The starting design was a helical minibinder of 89 residues, set against a largely helical patch of a Pumilio-family RNA binding repeat protein from Rhabditida.

Starting binder: SILEEIREDLILIQEILQVFAPNPSPELLELLEKMIKNVENIKESKEINERYMKVLEQDKISEDLKEIIRDMMEDVKEKYEELEEEENQ

Target, possibly a single domain of the protein: MESIDESLQLEILREMEGHVLKCVKDQNGNHVVQKVIEKVKPERLQFIINTFTKNGPDTITQLSMHPYGCRVIQRVLEHCSEEQKRPVLEALHANMSTLIVDQYGNYVVQHVIEHGSNQDRDRIVQESTTSYSIDDEGSVCELRRAENVGYS

In silico complex, binder last:
Amino acid sequence: MESIDESLQLEILREMEGHVLKCVKDQNGNHVVQKVIEKVKPERLQFIINTFTKNGPDTITQLSMHPYGCRVIQRVLEHCSEEQKRPVLEALHANMSTLIVDQYGNYVVQHVIEHGSNQDRDRIVQESTTSYSIDDEGSVCELRRAENVGYS
Amino acid sequence: SILEEIREDLILIQEILQVFAPNPSPELLELLEKMIKNVENIKESKEINERYMKVLEQDKISEDLKEIIRDMMEDVKEKYEELEEEENQ
């Protein structure tokens, strides 16, 4: 009985994780995920964070460049605990040069600049000055930003 | 208002079940619909809330999801208690 229960619980968890990822990209479902992140205690959200981070940084990067997923990532940055946000932030940092130039990813970067820690802001400045610059609106100037203007 | 907050919370629980638990027991869904339809009836809603919590514990949904819904329904219960106090004043 207990081994059957554990197998059933694992199957339920795997199915739930698939639904989370699908819903984050869905026009209607993404707001449900956002509301959950906003209203639910951070310790109850760990399964959502794990869904986003357990297979490396690519899921976070893909969601951040998604029209609806980027909003979910912003809610995580606003409402989750510092421990929960760290792997998300590290995934963002790992692909910062890609996110900066993306039509949706640049807004996630702007969110980290406006609401994140000084350390994360300083890292973003360094990451952007090697390849790109960020204007006041958080938009990215592509290869015209290849000129490193030496700001920090 | 408190009553609008309760309605929104119940609708969110309904949405959570639809998104994260595609096969919840029909009774969970029926009780939740009754609460939404009768959101203004404090006494009936508190009774349905108690039954909902019992059905939830027996449901085959994940423990992570049960913890979320349990917390939300406790908050709804507290909001009904707040609303009840306002009516008695």

All structures and binding outcomes described here were computed, not measured.

Binder helix 1 laid L12 against target K35, I16 against V36, V19 against C23 and V32, and F20 against M16 and V20, while its D9 and E15 formed salt bridges with target K39 and K35, respectively. Binder helix 4 placed D64 on target F47 and I68 among V40, R44 and F47, with its E67 and D71 both paired with R44. This design was the first incumbent, the best so far, and each later design was built from the incumbent of the time.

The first substitution, E15V, replaced the helix 1 glutamate that lay against target V32 and paired with K35. Basically, it pushed predicted binding far downward, and the starting design stayed. The variant could not be placed reliably, so its contacts were unknown. Valine is nonpolar, branches close to the backbone and forms helices less readily, any of which may have mattered.

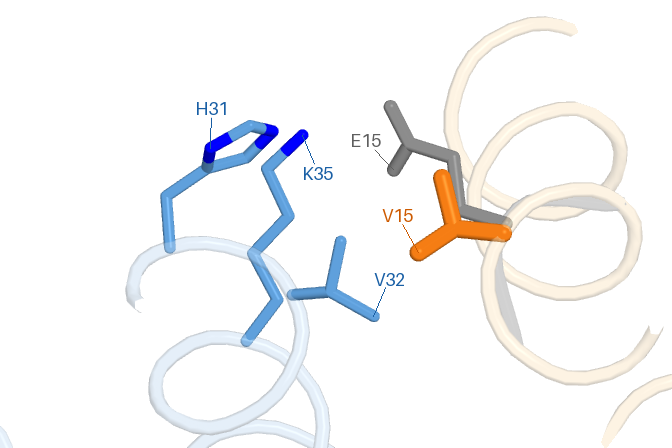
Binder E15V, overlaid on the earlier pose near target H31, V32 and K35, with the old side chain gray, the new one orange and target residues blue. Dashes in these pictures mark polar contacts in a single prediction; only those that persist from model to model count as bonds in the text.

P22G changed a binder loop proline that rested on target H19. With P22G in place, the binder was predicted to underperform the incumbent by a wide margin. Glycine only grazed H19, although binder L12 gained contact with target K39. The proline ring probably supplied both a packing surface and stiffness in the loop.

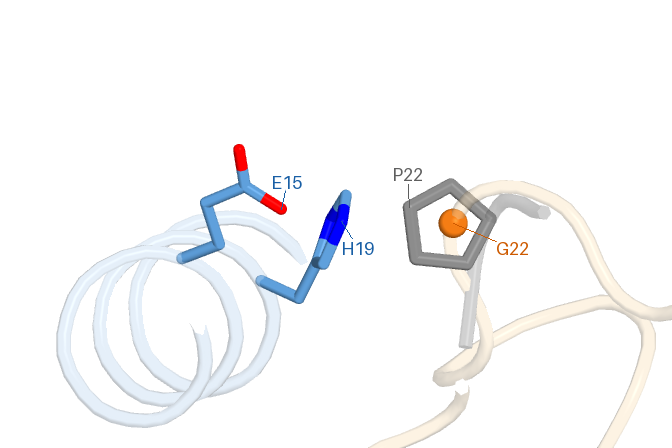
Binder P22G beside target E15 and H19.

K60R+D64E altered a loop lysine that brushed target L8 and I12, and the helix 4 aspartate on target F47. As a result of the pair, predicted affinity increased, and this design became the incumbent. Both new residues kept much the same contacts, while binder L65 now met target M16. Longer side chains of unchanged charge may have let this region settle better, but neither substitution could be credited alone.

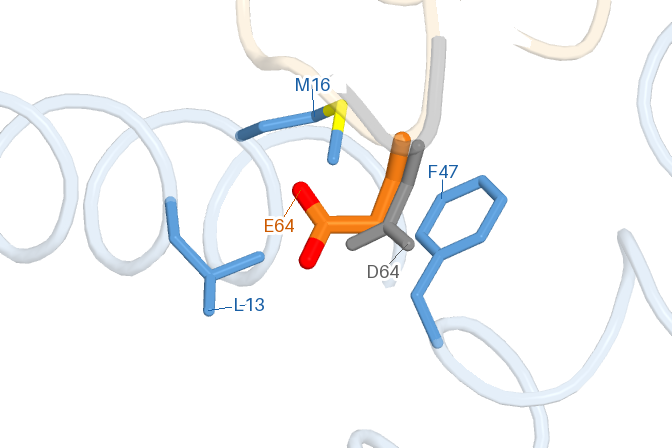
Binder D64E with target L13, M16 and F47.

E63F put an aromatic ring where a helix 4 glutamate had only skimmed target Q9. Against the incumbent, predicted binding was a tie, and the substitution was not kept. Phenylalanine likewise hardly reached Q9, suggesting that the added hydrophobic surface found little to cover.

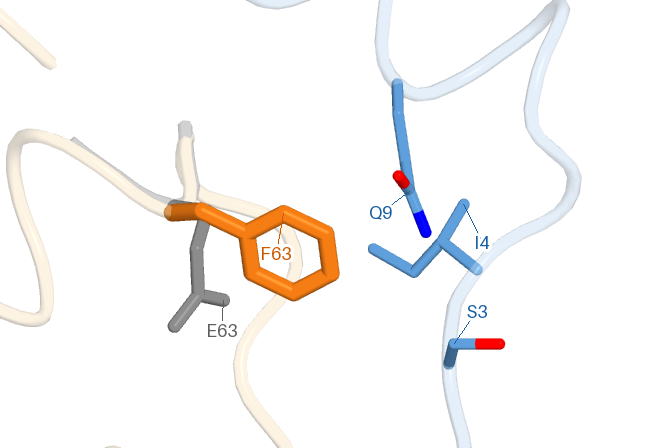
Binder E63F near target S3, I4 and Q9.

E64I replaced the recently introduced glutamate lying on target F47. Basically, it moved predicted binding nowhere, and E64 stayed. Isoleucine still met F47. Binder E63 gained a backbone hydrogen bond with target Q9, while binder F20 and S62 lost touch with target V33 and M16, respectively. These changes may have cancelled, and a charge at position 64 seemed dispensable.

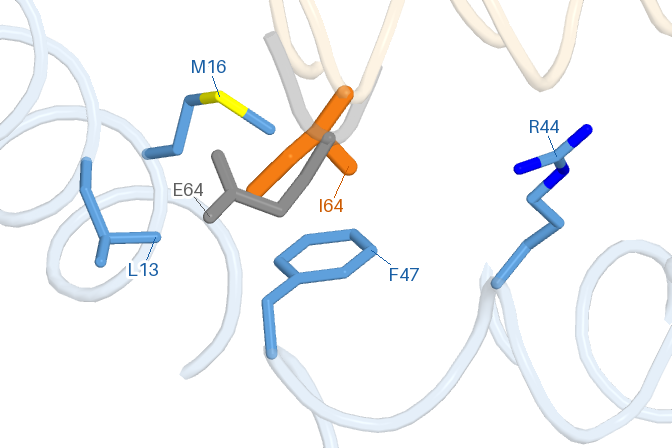
Binder E64I with target L13, M16, R44 and F47.

D9Q+I68T changed the helix 1 aspartate paired with target K39 and the helix 4 isoleucine seated among target V40, R44 and F47. With both in place, the modelled binder appeared to fall far short of the incumbent. The glutamine made no lasting contact, and the threonine held only R44, packing against it and hydrogen bonding to its backbone. The binder shifted, and its F20, S62 and E67 all lost packing. The missing salt bridge, a polar group in a hydrophobic site, or both could have been responsible.

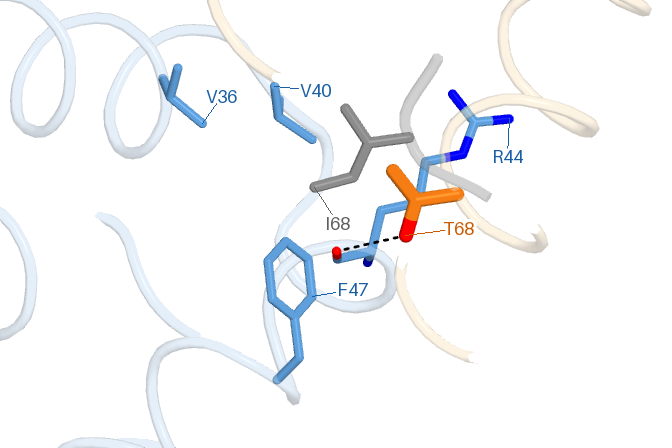
Binder I68T with target V36, V40, R44 and F47.

F20Y+D71S altered the helix 1 ring, which now lay on target V20 and V33, and a helix 4 aspartate paired with target R44. As a result, computed affinity decreased sharply. No dependable binding arrangement emerged. Burying a hydroxyl among valines and removing a charge pair were both plausible costs, which this design could not separate.

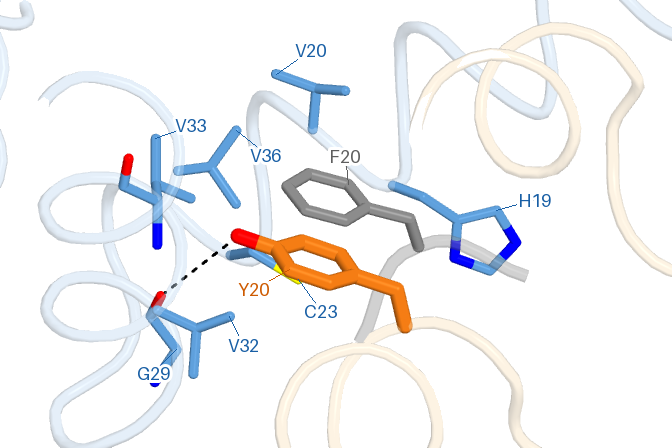
Binder F20Y amid target residues including V20, C23, V32, V33 and V36.

I68G removed the binder side chain that touched target V40, R44 and F47. Against the incumbent, the predicted advantage lay heavily with the incumbent. Glycine found no stable contact, the binder moved, and losses spread to its D9 salt bridge and to packing by F20 and E67. Isoleucine probably anchored helix 4, although glycine may also have weakened the helix itself.

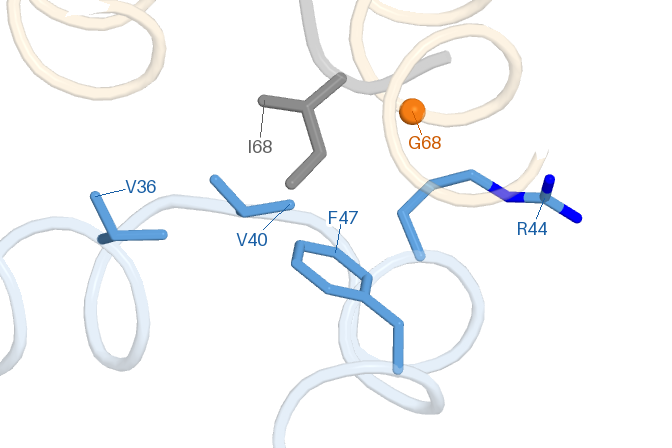
Binder I68G facing target V36, V40, R44 and F47.

F20Y+I68L added a hydroxyl to the ring on target V20 and V33 and rearranged the side chain on target V40, R44 and F47. Basically, the pair drove predicted binding steeply downward. Tyrosine reached target M16, V20, V36, F47 and I48, while leucine no longer met V40. Binder Q18 and V19 gained contacts, but D9 lost its salt bridge, and S62 and L65 left target M16. The tyrosine's wider reach thus did not signal a better fit, and either substitution may have unsettled the surrounding interface.

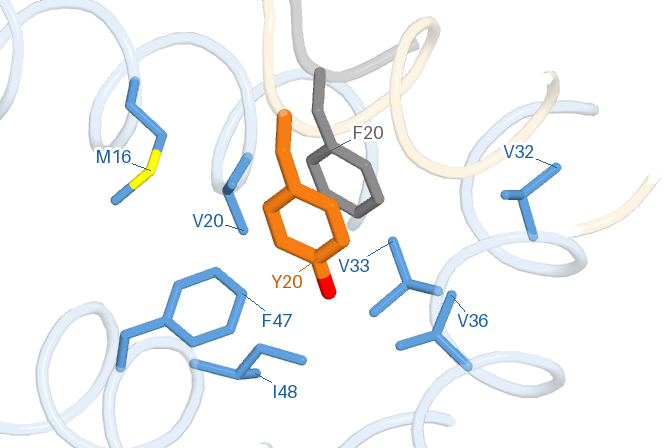
Binder F20Y amid target residues including M16, V20, V36, F47 and I48.

I61Q changed a loop isoleucine in only glancing contact with target I12. With I61Q in place, the binder was expected to trail the incumbent badly, and its position on the target became uncertain. So faint a contact did not explain the loss; the isoleucine may have supported the binder's own fold.

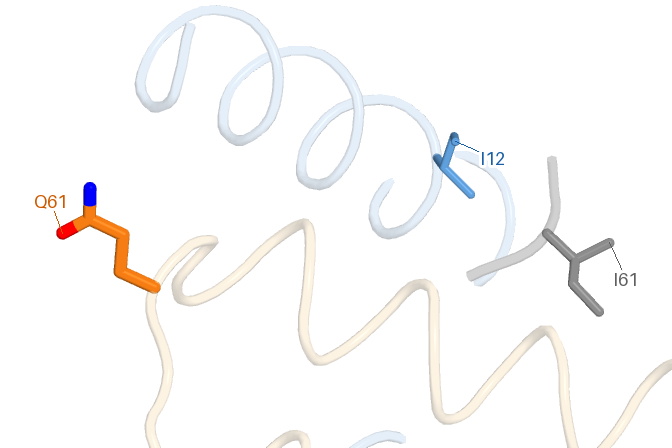
Binder I61Q, overlaid on the earlier pose near target I12.

V19F enlarged the helix 1 valine that sat on target C23 and V32. As a result of V19F, predicted affinity increased, and the substitution joined K60R+D64E in a new incumbent. Phenylalanine kept both contacts and extended to target N28 and G29, while binder F20 gained contact with target C23. Since glycine has no side chain, the surface around G29 probably offered room that a flat ring could cover and valine could not.

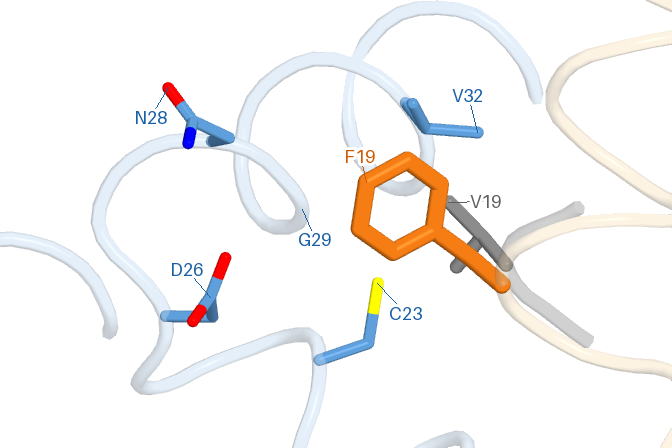
Binder V19F with target C23, D26, N28, G29 and V32.

E15Q+E67D neutralized the binder glutamate touching target V32 and K35 and shortened the one paired with target R44. Set against the incumbent, this design drew level in predicted binding and was not carried forward. Glutamine kept V32 but gave up the K35 salt bridge, while aspartate preserved both packing and pairing with R44. The earlier loss with E15V therefore seemed more a matter of shape, polarity or helix stability than of charge alone.

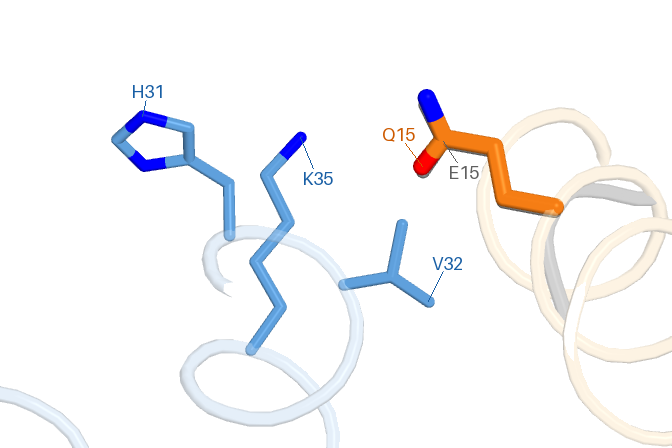
Binder E15Q beside target H31, V32 and K35.

V55A+S62A trimmed a helix 3 valine with no persistent target contact and a loop serine resting on target M16. Basically, the pair sent predicted binding far downward. There was no trustworthy placement from which to read contacts. The valine may have braced the binder internally, or the serine hydroxyl may have organized the turn into helix 4.

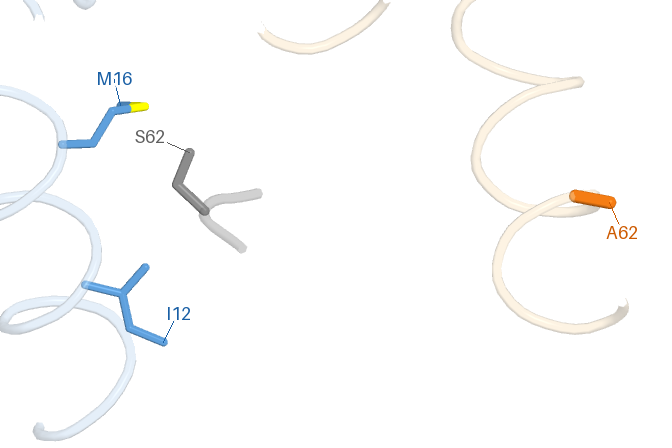
Binder S62A, overlaid on the earlier pose near target I12 and M16.

S62D+E63S changed that same serine on target M16 and the neighboring glutamate at the fringe of target Q9. With these in place, the modelled binder appeared to underperform the incumbent. Aspartate touched target L13 as well as M16, and the new serine made no regular contact. A carboxylate beside two hydrophobic side chains was a likely cost, though its effect was not isolated.

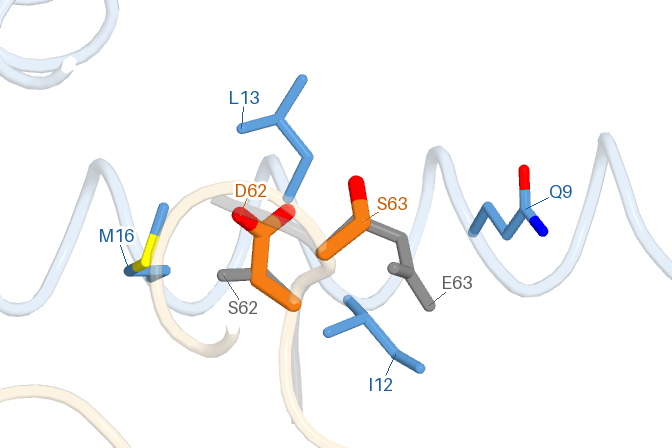
Binder S62D+E63S with target Q9, I12, L13 and M16.

L65E+E67Q altered two helix 4 residues, the leucine on target M16 and the glutamate paired with target R44. As a result, expected affinity dropped greatly. Both replacements still touched their partners, but position 67 lost its salt bridge, and binder D71 lost one that it made with target K41 in the incumbent. Pressing a charge against methionine and weakening the charge pairs could each have contributed.

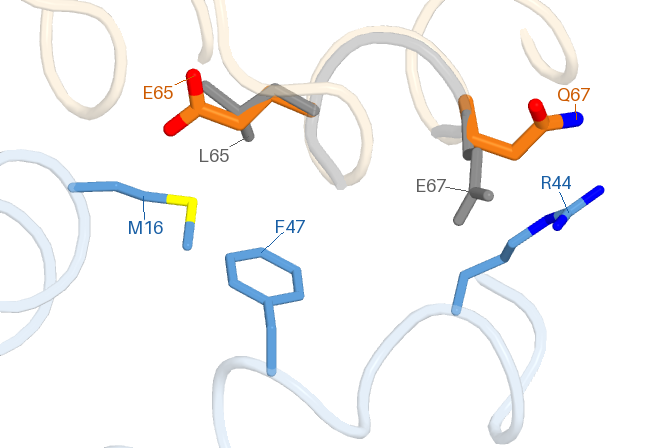
Binder L65E+E67Q with target M16, R44 and F47.

E64M+D71N replaced the helix 4 glutamate on target F47 and the aspartate bridging target K41 and R44. In predicted binding, the advantage went to the incumbent by a large margin. Methionine stayed on F47, whereas asparagine lost both bridges and scarcely reached R44. Because position 64 had tolerated isoleucine, suspicion fell mainly on D71N, although it was never tried alone.

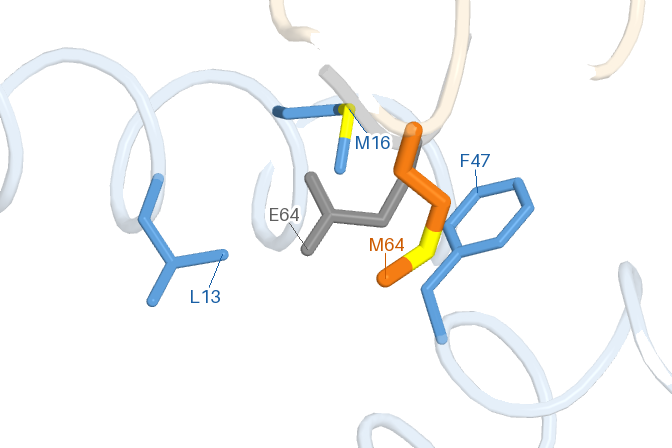
Binder E64M near target L13, M16 and F47.

L12D placed an acid where a helix 1 leucine had lain along target K35. Basically, it pushed predicted binding downward. Aspartate still touched K35 and formed salt bridges with both K35 and K39. Binder K79 no longer sat near the like charge of target K39, but binder D9 lost its bridge to that lysine. The new acid probably competed with D9, and exposed charge pairs may not have repaid the loss of leucine's hydrophobic surface.

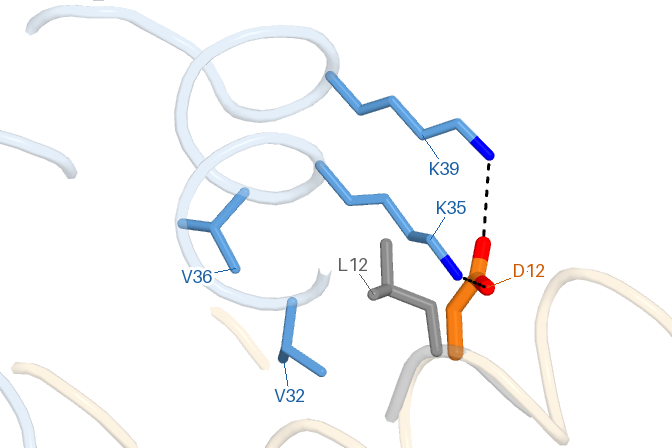
Binder L12D with target V32, K35, V36 and K39.

The best design overall was therefore V19F+K60R+D64E, predicted to bind far better than the start through a confidently modelled interface.

Final binder: SILEEIREDLILIQEILQFFAPNPSPELLELLEKMIKNVENIKESKEINERYMKVLEQDRISEELKEIIRDMMEDVKEKYEELEEEENQ

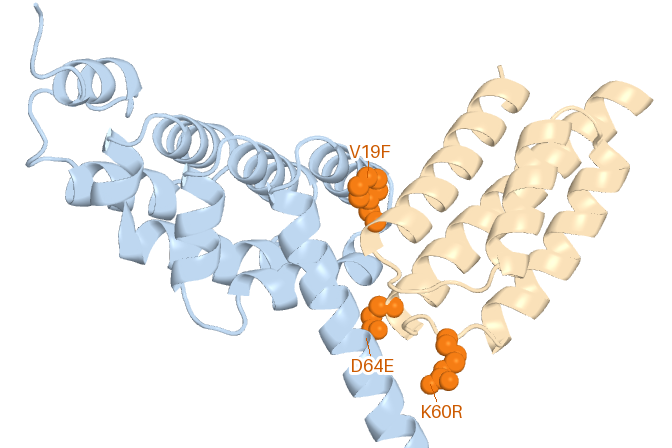
The whole final complex, with the target pale blue, the binder pale orange and the side chains of V19F+K60R+D64E as orange spheres.

Taken together, the predictions favored hydrophobic packing from two binder helices, bordered by acids facing the target's basic residues. On helix 1, that meant phenylalanine at 19 over target C23, N28, G29 and V32, phenylalanine at 20 against target V20, C23 and V33, and leucine at 12 along target K35. On helix 4, it meant isoleucine at 68 among target V40, R44 and F47. Evidence from paired substitutions also supported leucine at binder position 65, serine at 62, R60 together with E64, and acids at 9, 67 and 71 facing target K39, R44 and K41.

Binder positions 63 and 64 tolerated hydrophobic replacements, and E15Q+E67D was accepted without gain. The predictions disfavored valine at binder position 15, aspartate at 12, glycine at 22 or 68, and glutamine at 61. They also went against every combination that put tyrosine at 20, removed the acid at 71, or brought a new acid against target M16.